# Side-chain swaps in an antibody Fv directed at YqcD

The target is YqcD, an uncharacterized protein from Bacillus subtilis, and the sequence used may represent only one domain of it.

Target sequence: MNIGEAILFKYPTADPTKDFIVQNNGDGTPSYIAEWNIRAPIPTEAELKTWWEELQSTSAYEPPVQVDLLARELSQEKLARKQLEELNQTLGSELSKIKLQLLTLQGGQGS

Its site is a patch of strands and loops with a neighbouring helix, approached by an antibody Fv made of a heavy chain (HC) and a light chain (LC).

Starting design: VH: EVQLVQSGAEVKKPGESLKISCKGSGYTFTKYNIGWVRQMPGKGLEWMGIIYPVKSIIRYSPSFQGQVTISADKSITTAYLQWSSLKASDTAMYYCARSRGPGIFLYWGQGTLVTVSS VL: DIVMTQTPLSSPVTLGQPASISCRSSQSLLDSDGYNYLSWLQQRPGQPPRLLIYDASNRASGVPDRFSGSGAGTDFTLKISRVEAEDVGVYYCMQDKELPFTFGGGTKVEIK

Predicted complex (target, then binder):
């Protein structure tokens, strides 16, 4: 099931770079909605499945081309996610250093 | 009915930690985002950040990035706002609000007053 | 960040008379989906904020029809056709087009 396509089927004017973010962690777990900014409730997995099935039944779907495009997008998002995870780890390390420095200053001053 | 019930008022000293809660009920927790809003005494509203509930992805306002931690525990339908070291300037009312989409905040918690003074 | 500017700061109104509150954004709130990403909130004394209007002109459920929102792009107006005693409080506009979401400075409506 392609949840991004199911969402775009239901909300054709949605921007898939801004209005919702679909993420796959690359660990064998299913894709999920990471961020949701469409003016509606976040769909459940059951609702997404229903929308996907409706999309399949209402048109001559050509999955090989769309699968290739999604595979390219997934690879790009996977790379971007790894870069963001590295940045978050670096920021977390720097914040821990700042916190330790602050605690050291507080302990040295106030005791 | 949809409710957001926040933890009770807190009186703290500078340097102490604090974690306040916002418990959602009457709805499916993973279908709606939770935002946090600060109101300093006698002042207006400030958006602090949002948590996307499916995998607890967080976006902070730049003014609050690194100043607080937003989190959630979906098993108990609860969002949290946390300080590692409170300052007197953190004295404020803090609201959680449930949004439809980015910022349609139809449901609000009752607020948690945090007072930080020596 | 999108800056939201509200006027007036204070709006004393005779009971039963109209009130009008202006909100201006530093950038257009109209998106490619055709919606203006502007909300109006009411905060009565001692209470949490309450959503009145979303998408510039849509009344939230349970909001009286004496409240109406209008405007598009960068200029928005909240009108109360006949102010009642329960309408006393502070009114905020808010944009939800871009993070971080931002509020106007508030307009205090009071009975004179």
């Amino acid at each position: 099931m392609n949840i991004g396509e199911a969402i775009l089927f239901k909300y054709p004017t949605a921007d898939p770079t801004k209005d919702f973010i679909v993420q796959n962690n690359g660990d064998g777990t299913p894709s999920y909605i990471a961020e949701w900014n469409i003016r509606a409730p976040i769909p459940t997995e059951a609702e997404l499945k229903t929308w996907w099935e409706e999309l399949q039944s209402t048109s001559a779907y050509e999955p090989p081309v769309q699968v290739d495009l999604l595979a390219r997008e997934l690879s790009q998002e996977k790379l971007a996610r790894k870069q963001l995870e590295e940045l978050n780890q670096t920021l977390g390390s720097e914040l821990s250093k700042i916190k330790l420095q602050l605690l050291t200053l507080q302990g040295g001053q106030g005791s | 009915e949809v409710q957001l019930v926040q933890s009770g008022a807190e009186v703290k000293k500078p340097g102490e930690s604090l974690k306040i809660s916002c418990k959602g009920s009457g709805y499916t927790f993973t279908k709606y985002n939770i935002g946090w809003v600060r109101q300093m005494p006698g002042k207006g509203l400030e958006w602090m950040g949002i948590i996307y509930p499916v995998k607890s992805i967080i976006r902070y306002s730049p003014s609050f990035q690194g100043q607080v931690t937003i989190s959630a525990d979906k098993s108990i339908t609860t969002a949290y706002l946390q300080w590692s070291s409170l300052k007197a300037s953190d004295t404020a009312m803090y609201y959680c609000a449930r949004s439809r989409g980015p910022g349609i905040f139809l449901y609000w918690g009752q607020g948690t007053l945090v007072t930080v003074s020596s | 960040d999108i800056v939201m500017t509200q006027t007036p700061l204070s709006s004393p109104v005779t009971l039963g008379q109209p009130a009008s509150i202006s909100c201006r954004s530093s950038q257009s709130l109209l998106d490619s989906d055709g919606y203006n990403y502007l909300s109006w909130l009411q905060q009565r004394p001692g209470q949490p904020p309450r959503l009145l209007i979303y998408d510039a002109s849509n009344r939230a459920s349970g909001v009286p029809d004496r409240f109406s929102g209008s405007g598009a792009g960068t200029d928005f107006t909240l009108k109360i056709s006949r102010v009642e005693a329960e309408d006393v409080g502070v009114y905020y506009c808010m944009q939800d087009k871009e993070l971080p979401f931002t509020f106007g400075g508030g307009t205090k409506v009071e009975i004179k």

Residues are numbered sequentially along each chain, not by an antibody scheme. At the start, the three HC binding loops cover target Tyr32 to Glu47, while several LC side chains gather around target Arg39. Nothing here is measured: every structure and outcome comes from a computational prediction. Each round applies a set of swaps to the running best and is judged against it.

## Round 1: HC K31N + I57F

HC Lys31 rests on target Pro41 and Thr44, hydrogen bonds to the Ile42 backbone and forms a salt bridge with Glu47. HC Ile57 touches target Ala34. In the prediction, K31N + I57F appears to impair binding, and the starting design stays.

No reliable pose emerges. Asparagine cannot keep the salt bridge, a plausible cost, although neither swap is tested alone.

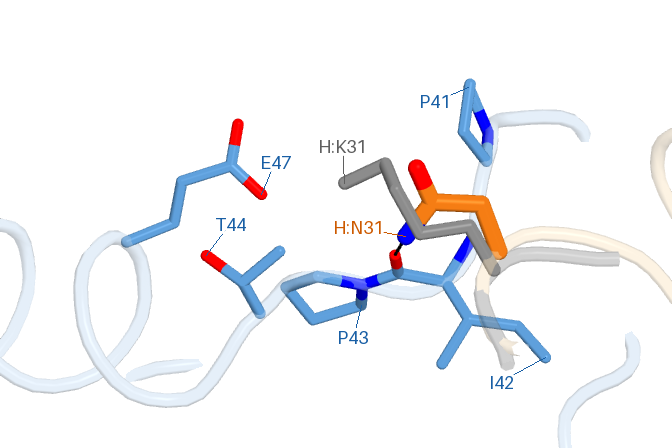
HC K31N beside target Pro41 to Thr44 and Glu47, with the old side chain gray, the new one orange and target residues blue. Throughout, dashed lines are the polar contacts of just the one model drawn; the text goes by what most predictions agree on, which may be fewer bonds.

## Round 2: HC K31F + Y32L + G101V

HC Lys31 and Tyr32 both lie against target Pro41, and HC Gly101 shares a backbone hydrogen bond with target Ile38. K31F + Y32L + G101V, applied to this binder, yields a much looser predicted binder and is discarded.

The complex is too uncertain to assign contacts. Possible causes include the lost charge, the lost tyrosine ring and crowding where glycine allows two backbones to meet.

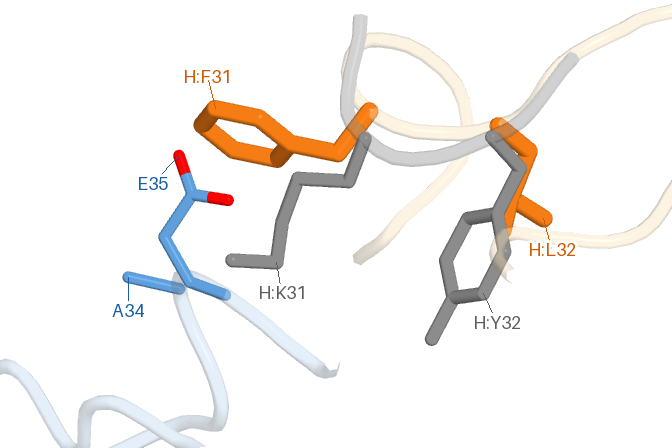
HC K31F + Y32L near target Ala34 and Glu35, with the old binder laid onto the new pose.

## Round 3: HC I57W + R59N + I104E

HC Ile57 touches target Ala34, HC Arg59 pairs with target Glu35, and HC Ile104 leans on target Arg39. When introduced into this binder, I57W + R59N + I104E greatly impairs predicted binding, so the swaps are dropped.

The Fv has no dependable placement. Removing a salt bridge and replacing a hydrophobic contact with an acid could both contribute, but the three effects cannot be separated.

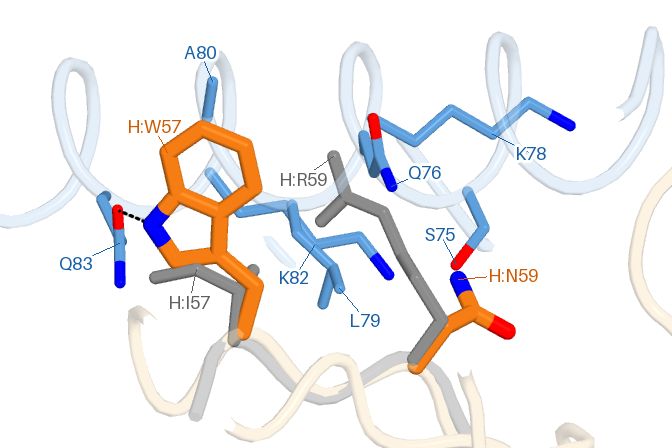
HC I57W + R59N near target Ser75, Leu79 and Lys82, with the old binder overlaid on the new pose.

## Round 4: HC V54E + K55Q + R100L

HC Val54 grazes target Tyr32, Ile33 and Ile42, HC Lys55 lies on target Tyr32, and HC Arg100 contacts target Arg39 and Ala40. V54E + K55Q + R100L appears to have essentially no effect on predicted binding and is not kept.

HC Glu54 only brushes target Ile33, HC Gln55 retains target Tyr32, and HC Leu100 adds target Pro41 to arginine's contacts. Neither positive charge seems essential, though a gain and a loss might be cancelling.

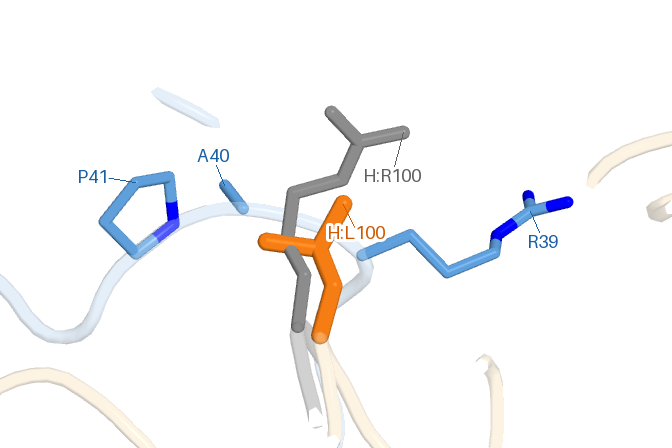
HC R100L with target Arg39, Ala40 and Pro41.

## Round 5: HC G101V + P102S

HC Gly101 bonds to the backbone of target Ile38, while HC Pro102 sits against target Asn37. G101V + P102S, applied to this binder, is predicted to yield a far looser binder and is set aside.

No trustworthy pose results. Valine's branched side chain may obstruct the close backbone approach, and losing proline may relax the loop.

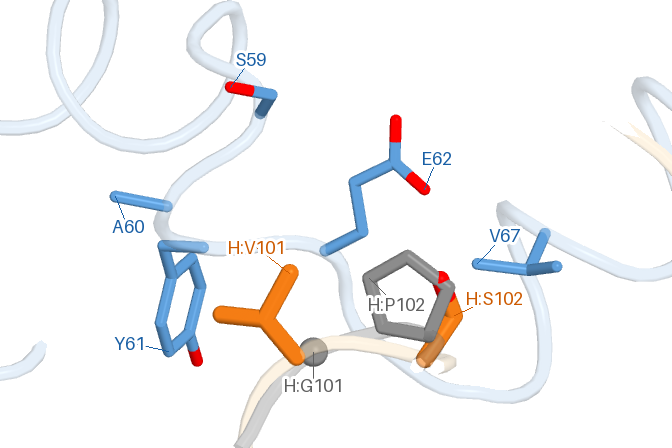
HC G101V + P102S near target Ser59 to Glu62 and Val67, with the old binder superposed on the new pose.

## Round 6: HC K31F + R100N

HC Lys31 engages target Pro41, Ile42, Thr44 and Glu47, and HC Arg100 covers target Arg39 and Ala40. When introduced together, K31F + R100N severely impairs modelled binding, leaving the running best unchanged.

New contacts cannot be read with confidence. Phenylalanine offers neither a charge nor a side-chain hydrogen bond, and asparagine may be too short and polar to replace arginine's packing.

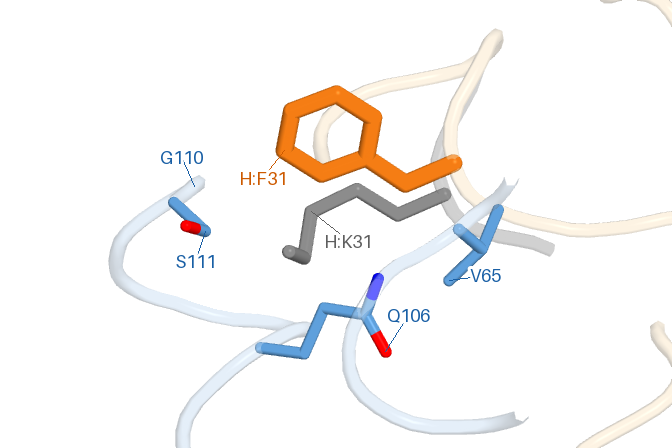
HC K31F near target Val65, Gln106, Gly110 and Ser111, with the old binder laid onto the new pose.

## Round 7: HC Y32K + Y52R

HC Tyr32 touches target Pro41, and HC Tyr52 lies across target Glu35 and Trp36 while hydrogen bonding to Asn37. Y32K + Y52R appears to impair predicted binding greatly and is rejected.

The binder's position is unresolved. Flexible, charged side chains probably substitute poorly for the flat surface of one or both rings.

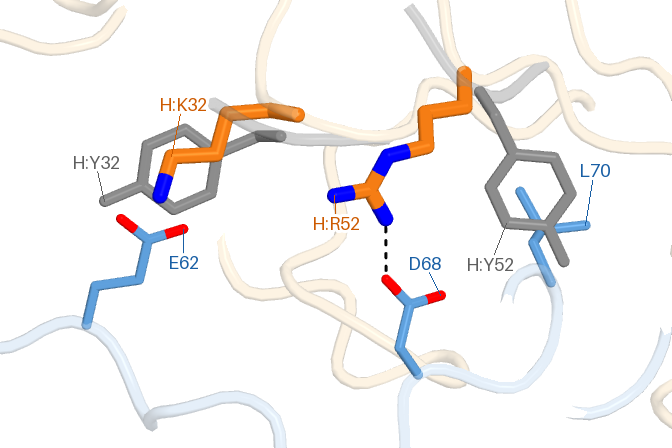
HC Y32K + Y52R near target Glu62, Asp68 and Leu70, with the old binder overlaid on the new pose.

## Round 8: HC R100N + G101V + P102R

HC Arg100, Gly101 and Pro102 together follow the target loop from Asn37 to Ala40. Applied to this binder, R100N + G101V + P102R yields a much looser binder in the prediction and is not retained.

No dependable interface forms. G101V recurs among the large losses, which casts suspicion on it, but both neighbours change too.

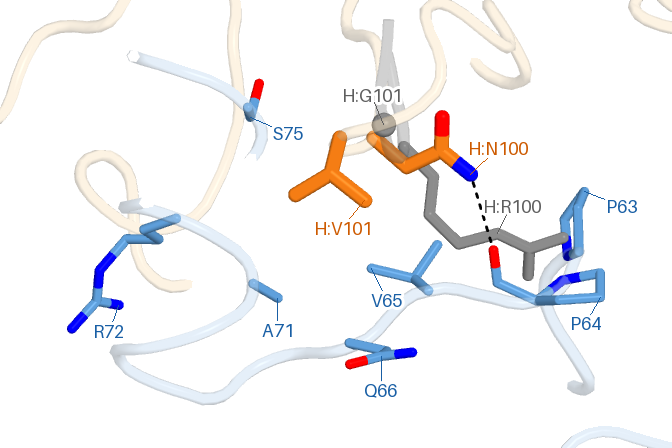
HC R100N + G101V near target Pro63 to Gln66 and Arg72, with the old binder superposed on the new pose.

## Round 9: HC K55W + I57Y

HC Lys55 and Ile57 contact the target strand at Tyr32 and Ala34, respectively. When introduced into this binder, K55W + I57Y sharply weakens computed binding, and the starting design remains.

The pose is too doubtful to explain the loss. Two large rings so close together may overcrowd this loop.

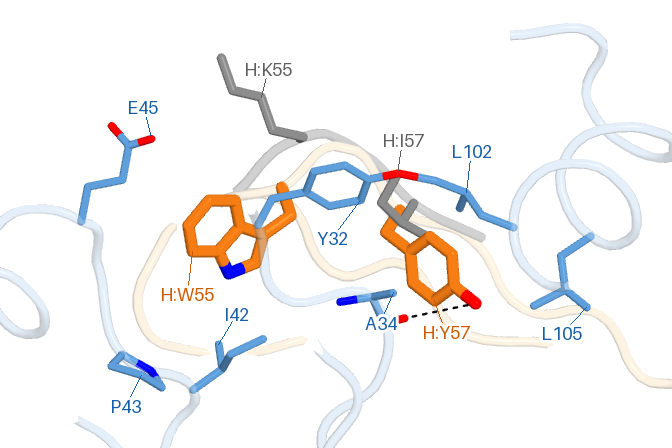
HC K55W + I57Y near target Tyr32, Ala34, Ile42 and Leu102, with the old binder laid onto the new pose.

## Round 10: HC Y32L + P102S

HC Tyr32 meets target Pro41, and HC Pro102 meets target Asn37. Y32L + P102S appears to impair modelled binding severely and is dropped.

Again the placement is unreliable. Aromatic rings stack well against proline, which leucine may fail to reproduce, while serine offers little packing surface.

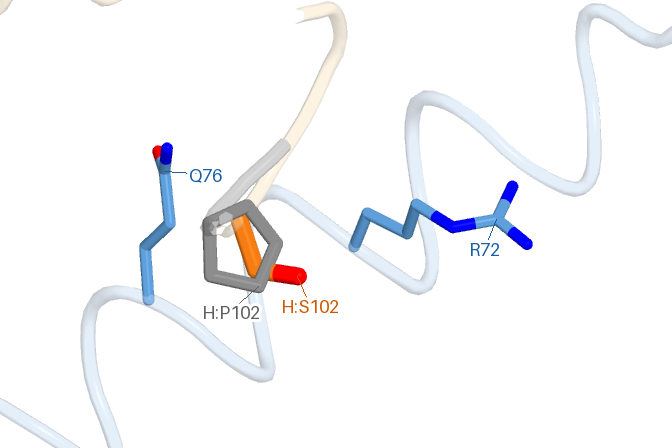
HC P102S near target Arg72 and Gln76, with the old binder overlaid on the new pose.

## Round 11: HC K31R + I57W + R100L

HC Lys31 spans target Pro41, Ile42, Thr44 and Glu47, HC Ile57 reaches only target Ala34, and HC Arg100 rests on target Arg39 and Ala40. K31R + I57W + R100L, applied to this binder, yields a far tighter predicted binder, which becomes the running best.

HC Arg31 preserves all of lysine's interactions. HC Trp57 spreads over target Ile21, Gln23, Ala34 and Glu35, and HC Leu100 adds target Pro41, while LC Tyr35 and Asp55 stop packing against target Arg39. Broader HC packing is the likely benefit, though no single swap can claim it. Since tryptophan fits here, the loss in round 3 more probably involves its companion swaps.

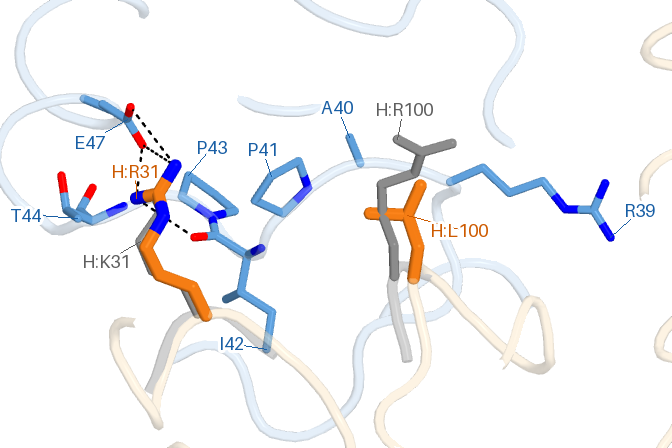
HC K31R + R100L with target Arg39 to Thr44 and Glu47.

## Round 12: HC R31Y + N33L

HC Arg31 holds the target loop around Ile42 and pairs with Glu47, while HC Asn33 hydrogen bonds to the backbone of target Trp36. When introduced into this binder, R31Y + N33L greatly impairs predicted binding and is discarded.

No credible pose remains. Tyrosine cannot form the salt bridge, nor leucine the side-chain hydrogen bond, so two polar anchors are probably lost together.

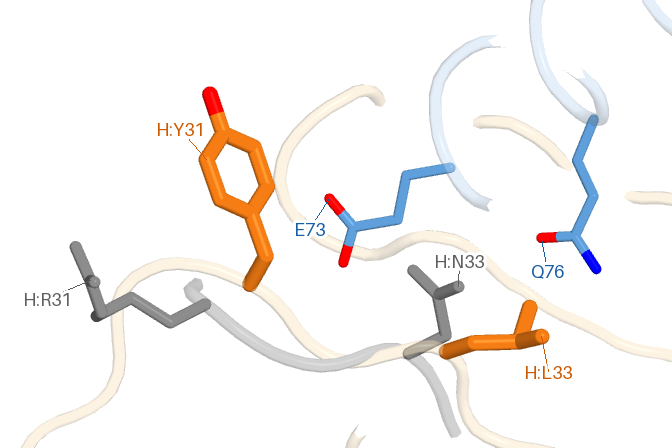
HC R31Y + N33L near target Glu73 and Gln76, with the old binder superposed on the new pose.

## Round 13: HC K55Q + L106E

HC Lys55 lies on target Tyr32, whereas HC Leu106 has no lasting contact with the target. K55Q + L106E appears to improve predicted binding, and both swaps are carried forward.

HC Gln55 still touches target Tyr32, and HC Glu106 finds no steady partner on the target, so the contacts do not explain the gain. K55Q also belongs to the neutral set in round 4, which leaves its own contribution uncertain.

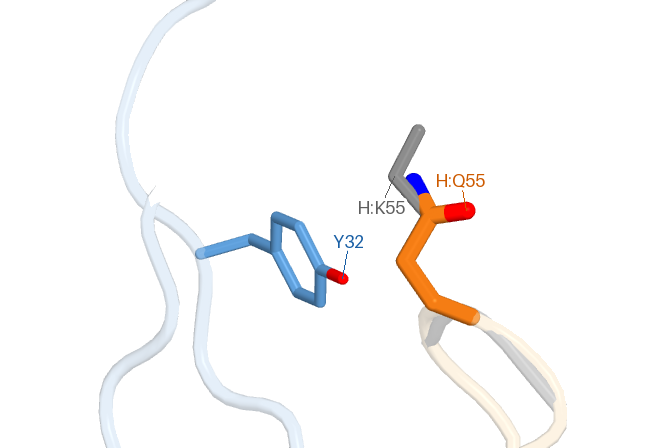
HC K55Q with target Tyr32.

## Round 14: HC G101V + P102S

In the running best, HC Gly101 only skims target Trp36 to Ala40, and HC Pro102 still touches target Asn37. Applied to this binder, G101V + P102S yields a far looser modelled binder and is rejected.

As in round 5, no reliable pose results. The repetition suggests that the loop's shape or tight clearance matters even when glycine's direct contacts are light.

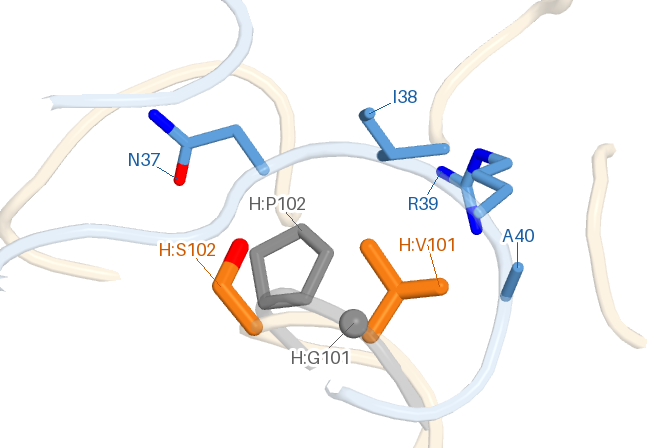
HC G101V + P102S near target Asn37 to Ala40, with the old binder laid onto the new pose.

## Round 15: HC R31K + L100R

HC Arg31 contacts target Pro41, Ile42, Thr44 and Glu47, and HC Leu100 covers target Arg39 to Pro41. When introduced into this binder, R31K + L100R, which restores two starting residues, impairs predicted binding and is not kept.

HC Lys31 retains the polar interactions but loses target Pro41. HC Arg100 keeps leucine's contacts and adds a hydrogen bond to the target Arg39 backbone. HC Tyr60 also gains target Gln109, and HC Pro62 gains target Leu105 and Gln106. The contacts thus do not readily explain the loss, but the comparison supports HC Arg31 and Leu100 as a pair.

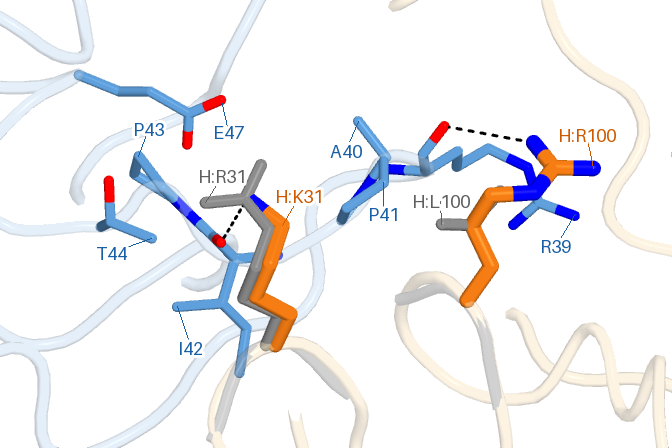
HC R31K + L100R near target Arg39 to Thr44 and Glu47, with the old binder overlaid on the new pose.

## Round 16: HC P102T + LC D33L

HC Pro102 sits against target Asn37, and LC Asp33 scarcely reaches target Thr13. HC P102T + LC D33L appears to improve predicted binding slightly, giving a new running best.

HC Thr102 keeps target Asn37, so proline is not indispensable. LC Leu33 settles against target Thr13, while LC Asp31 loses its salt bridge to target Lys18. That exchange may explain why the gain is small.

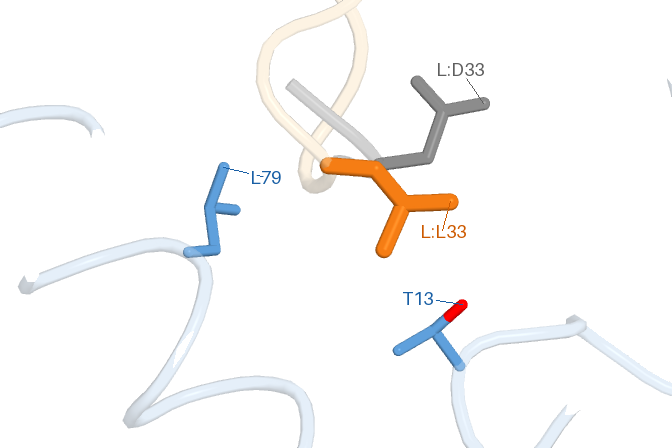
LC D33L near target Thr13 and Leu79, with the old binder superposed on the new pose.

## Round 17: HC W57I + LC L33D

HC Trp57 covers target Ile21, Gln23, Ala34 and Glu35, and LC Leu33 touches target Thr13. HC W57I + LC L33D, applied to this binder, yields a looser predicted binder, so neither reversion is adopted.

HC Ile57 reaches only target Ala34 and Glu35, and LC Asp33 makes no consistent contact. LC Asp31 regains target Lys18 and LC Asp55 again lies against target Arg39, but these apparently fail to offset the lost packing.

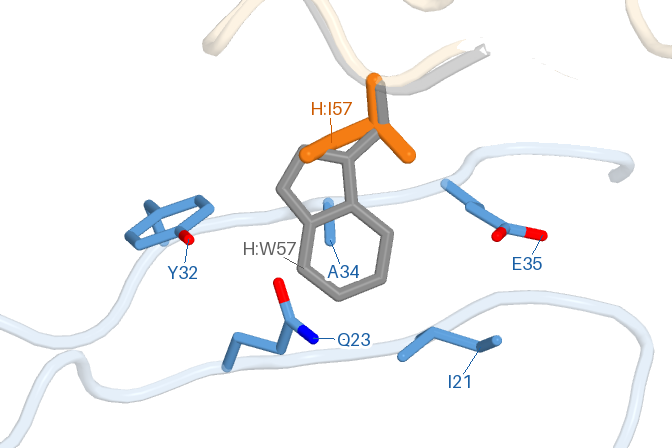
HC W57I with target Ile21, Gln23, Tyr32, Ala34 and Glu35.

## Round 18: HC R31I + Y32L

HC Arg31 and Tyr32 share target Pro41, and the arginine also engages target Ile42, Thr44 and Glu47. When introduced into this binder, R31I + Y32L severely impairs computed binding and is dropped.

The pose is unreliable. Two aliphatic side chains supply neither the charge nor the ring that this part of the target seems to prefer.

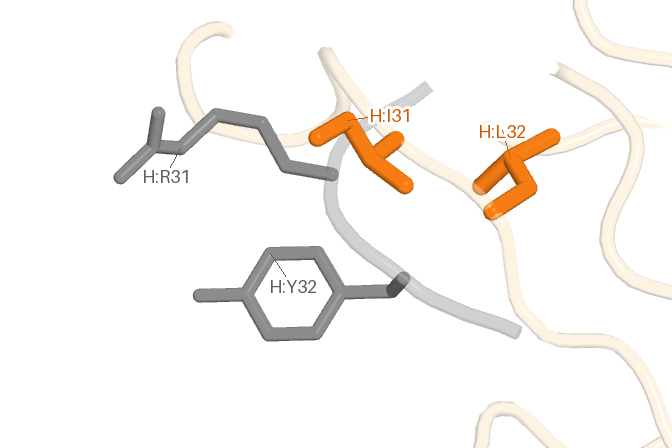
HC R31I + Y32L, with the old binder laid onto the new pose and no target residue close enough to draw.

## The resulting design

The overall best comes from round 16 and carries HC K31R + K55Q + I57W + R100L + P102T + L106E with LC D33L. It is predicted to bind far better than the start, through a confidently modelled interface.

Final design: VH: EVQLVQSGAEVKKPGESLKISCKGSGYTFTRYNIGWVRQMPGKGLEWMGIIYPVQSWIRYSPSFQGQVTISADKSITTAYLQWSSLKASDTAMYYCARSLGTGIFEYWGQGTLVTVSS VL: DIVMTQTPLSSPVTLGQPASISCRSSQSLLDSLGYNYLSWLQQRPGQPPRLLIYDASNRASGVPDRFSGSGAGTDFTLKISRVEAEDVGVYYCMQDKELPFTFGGGTKVEIK

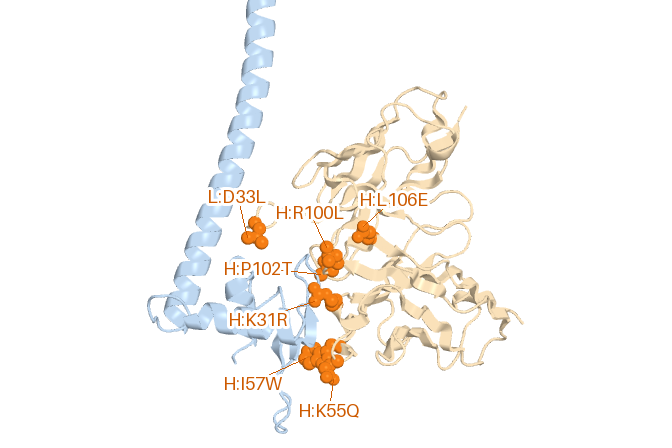
The final complex, with the target pale blue, the binder pale orange and side chains that differ from the start as orange spheres.

## What YqcD wants from a binder

The predictions favor a positive side chain at HC 31 that reaches target Glu47 and the Ile42 backbone, best seen as arginine combined with HC Leu100 over target Arg39 to Pro41. They also favor broad packing by HC Trp57 across the target strands and, more tentatively, LC Leu33 at target Thr13. Glutamine suits HC 55 and threonine suits HC 102. All these preferences come from combined swaps.

Around them, the favored designs retain aromatic HC Tyr32 and Tyr52, hydrogen-bonding HC Asn33, HC Arg59 opposite target Glu35, and glycine at HC 101. Target Arg39 stays flanked by HC Ile104 and LC Tyr37, with LC Asp96 balancing its charge.

The predictions disfavor every tested combination that removes the charge at HC 31, replaces HC Tyr32 or Tyr52, or places valine at HC 101 or serine at HC 102. Overall, they favor widening the packing surface while preserving the polar anchors and the close approach to the target's Asn37 to Ile42 loop.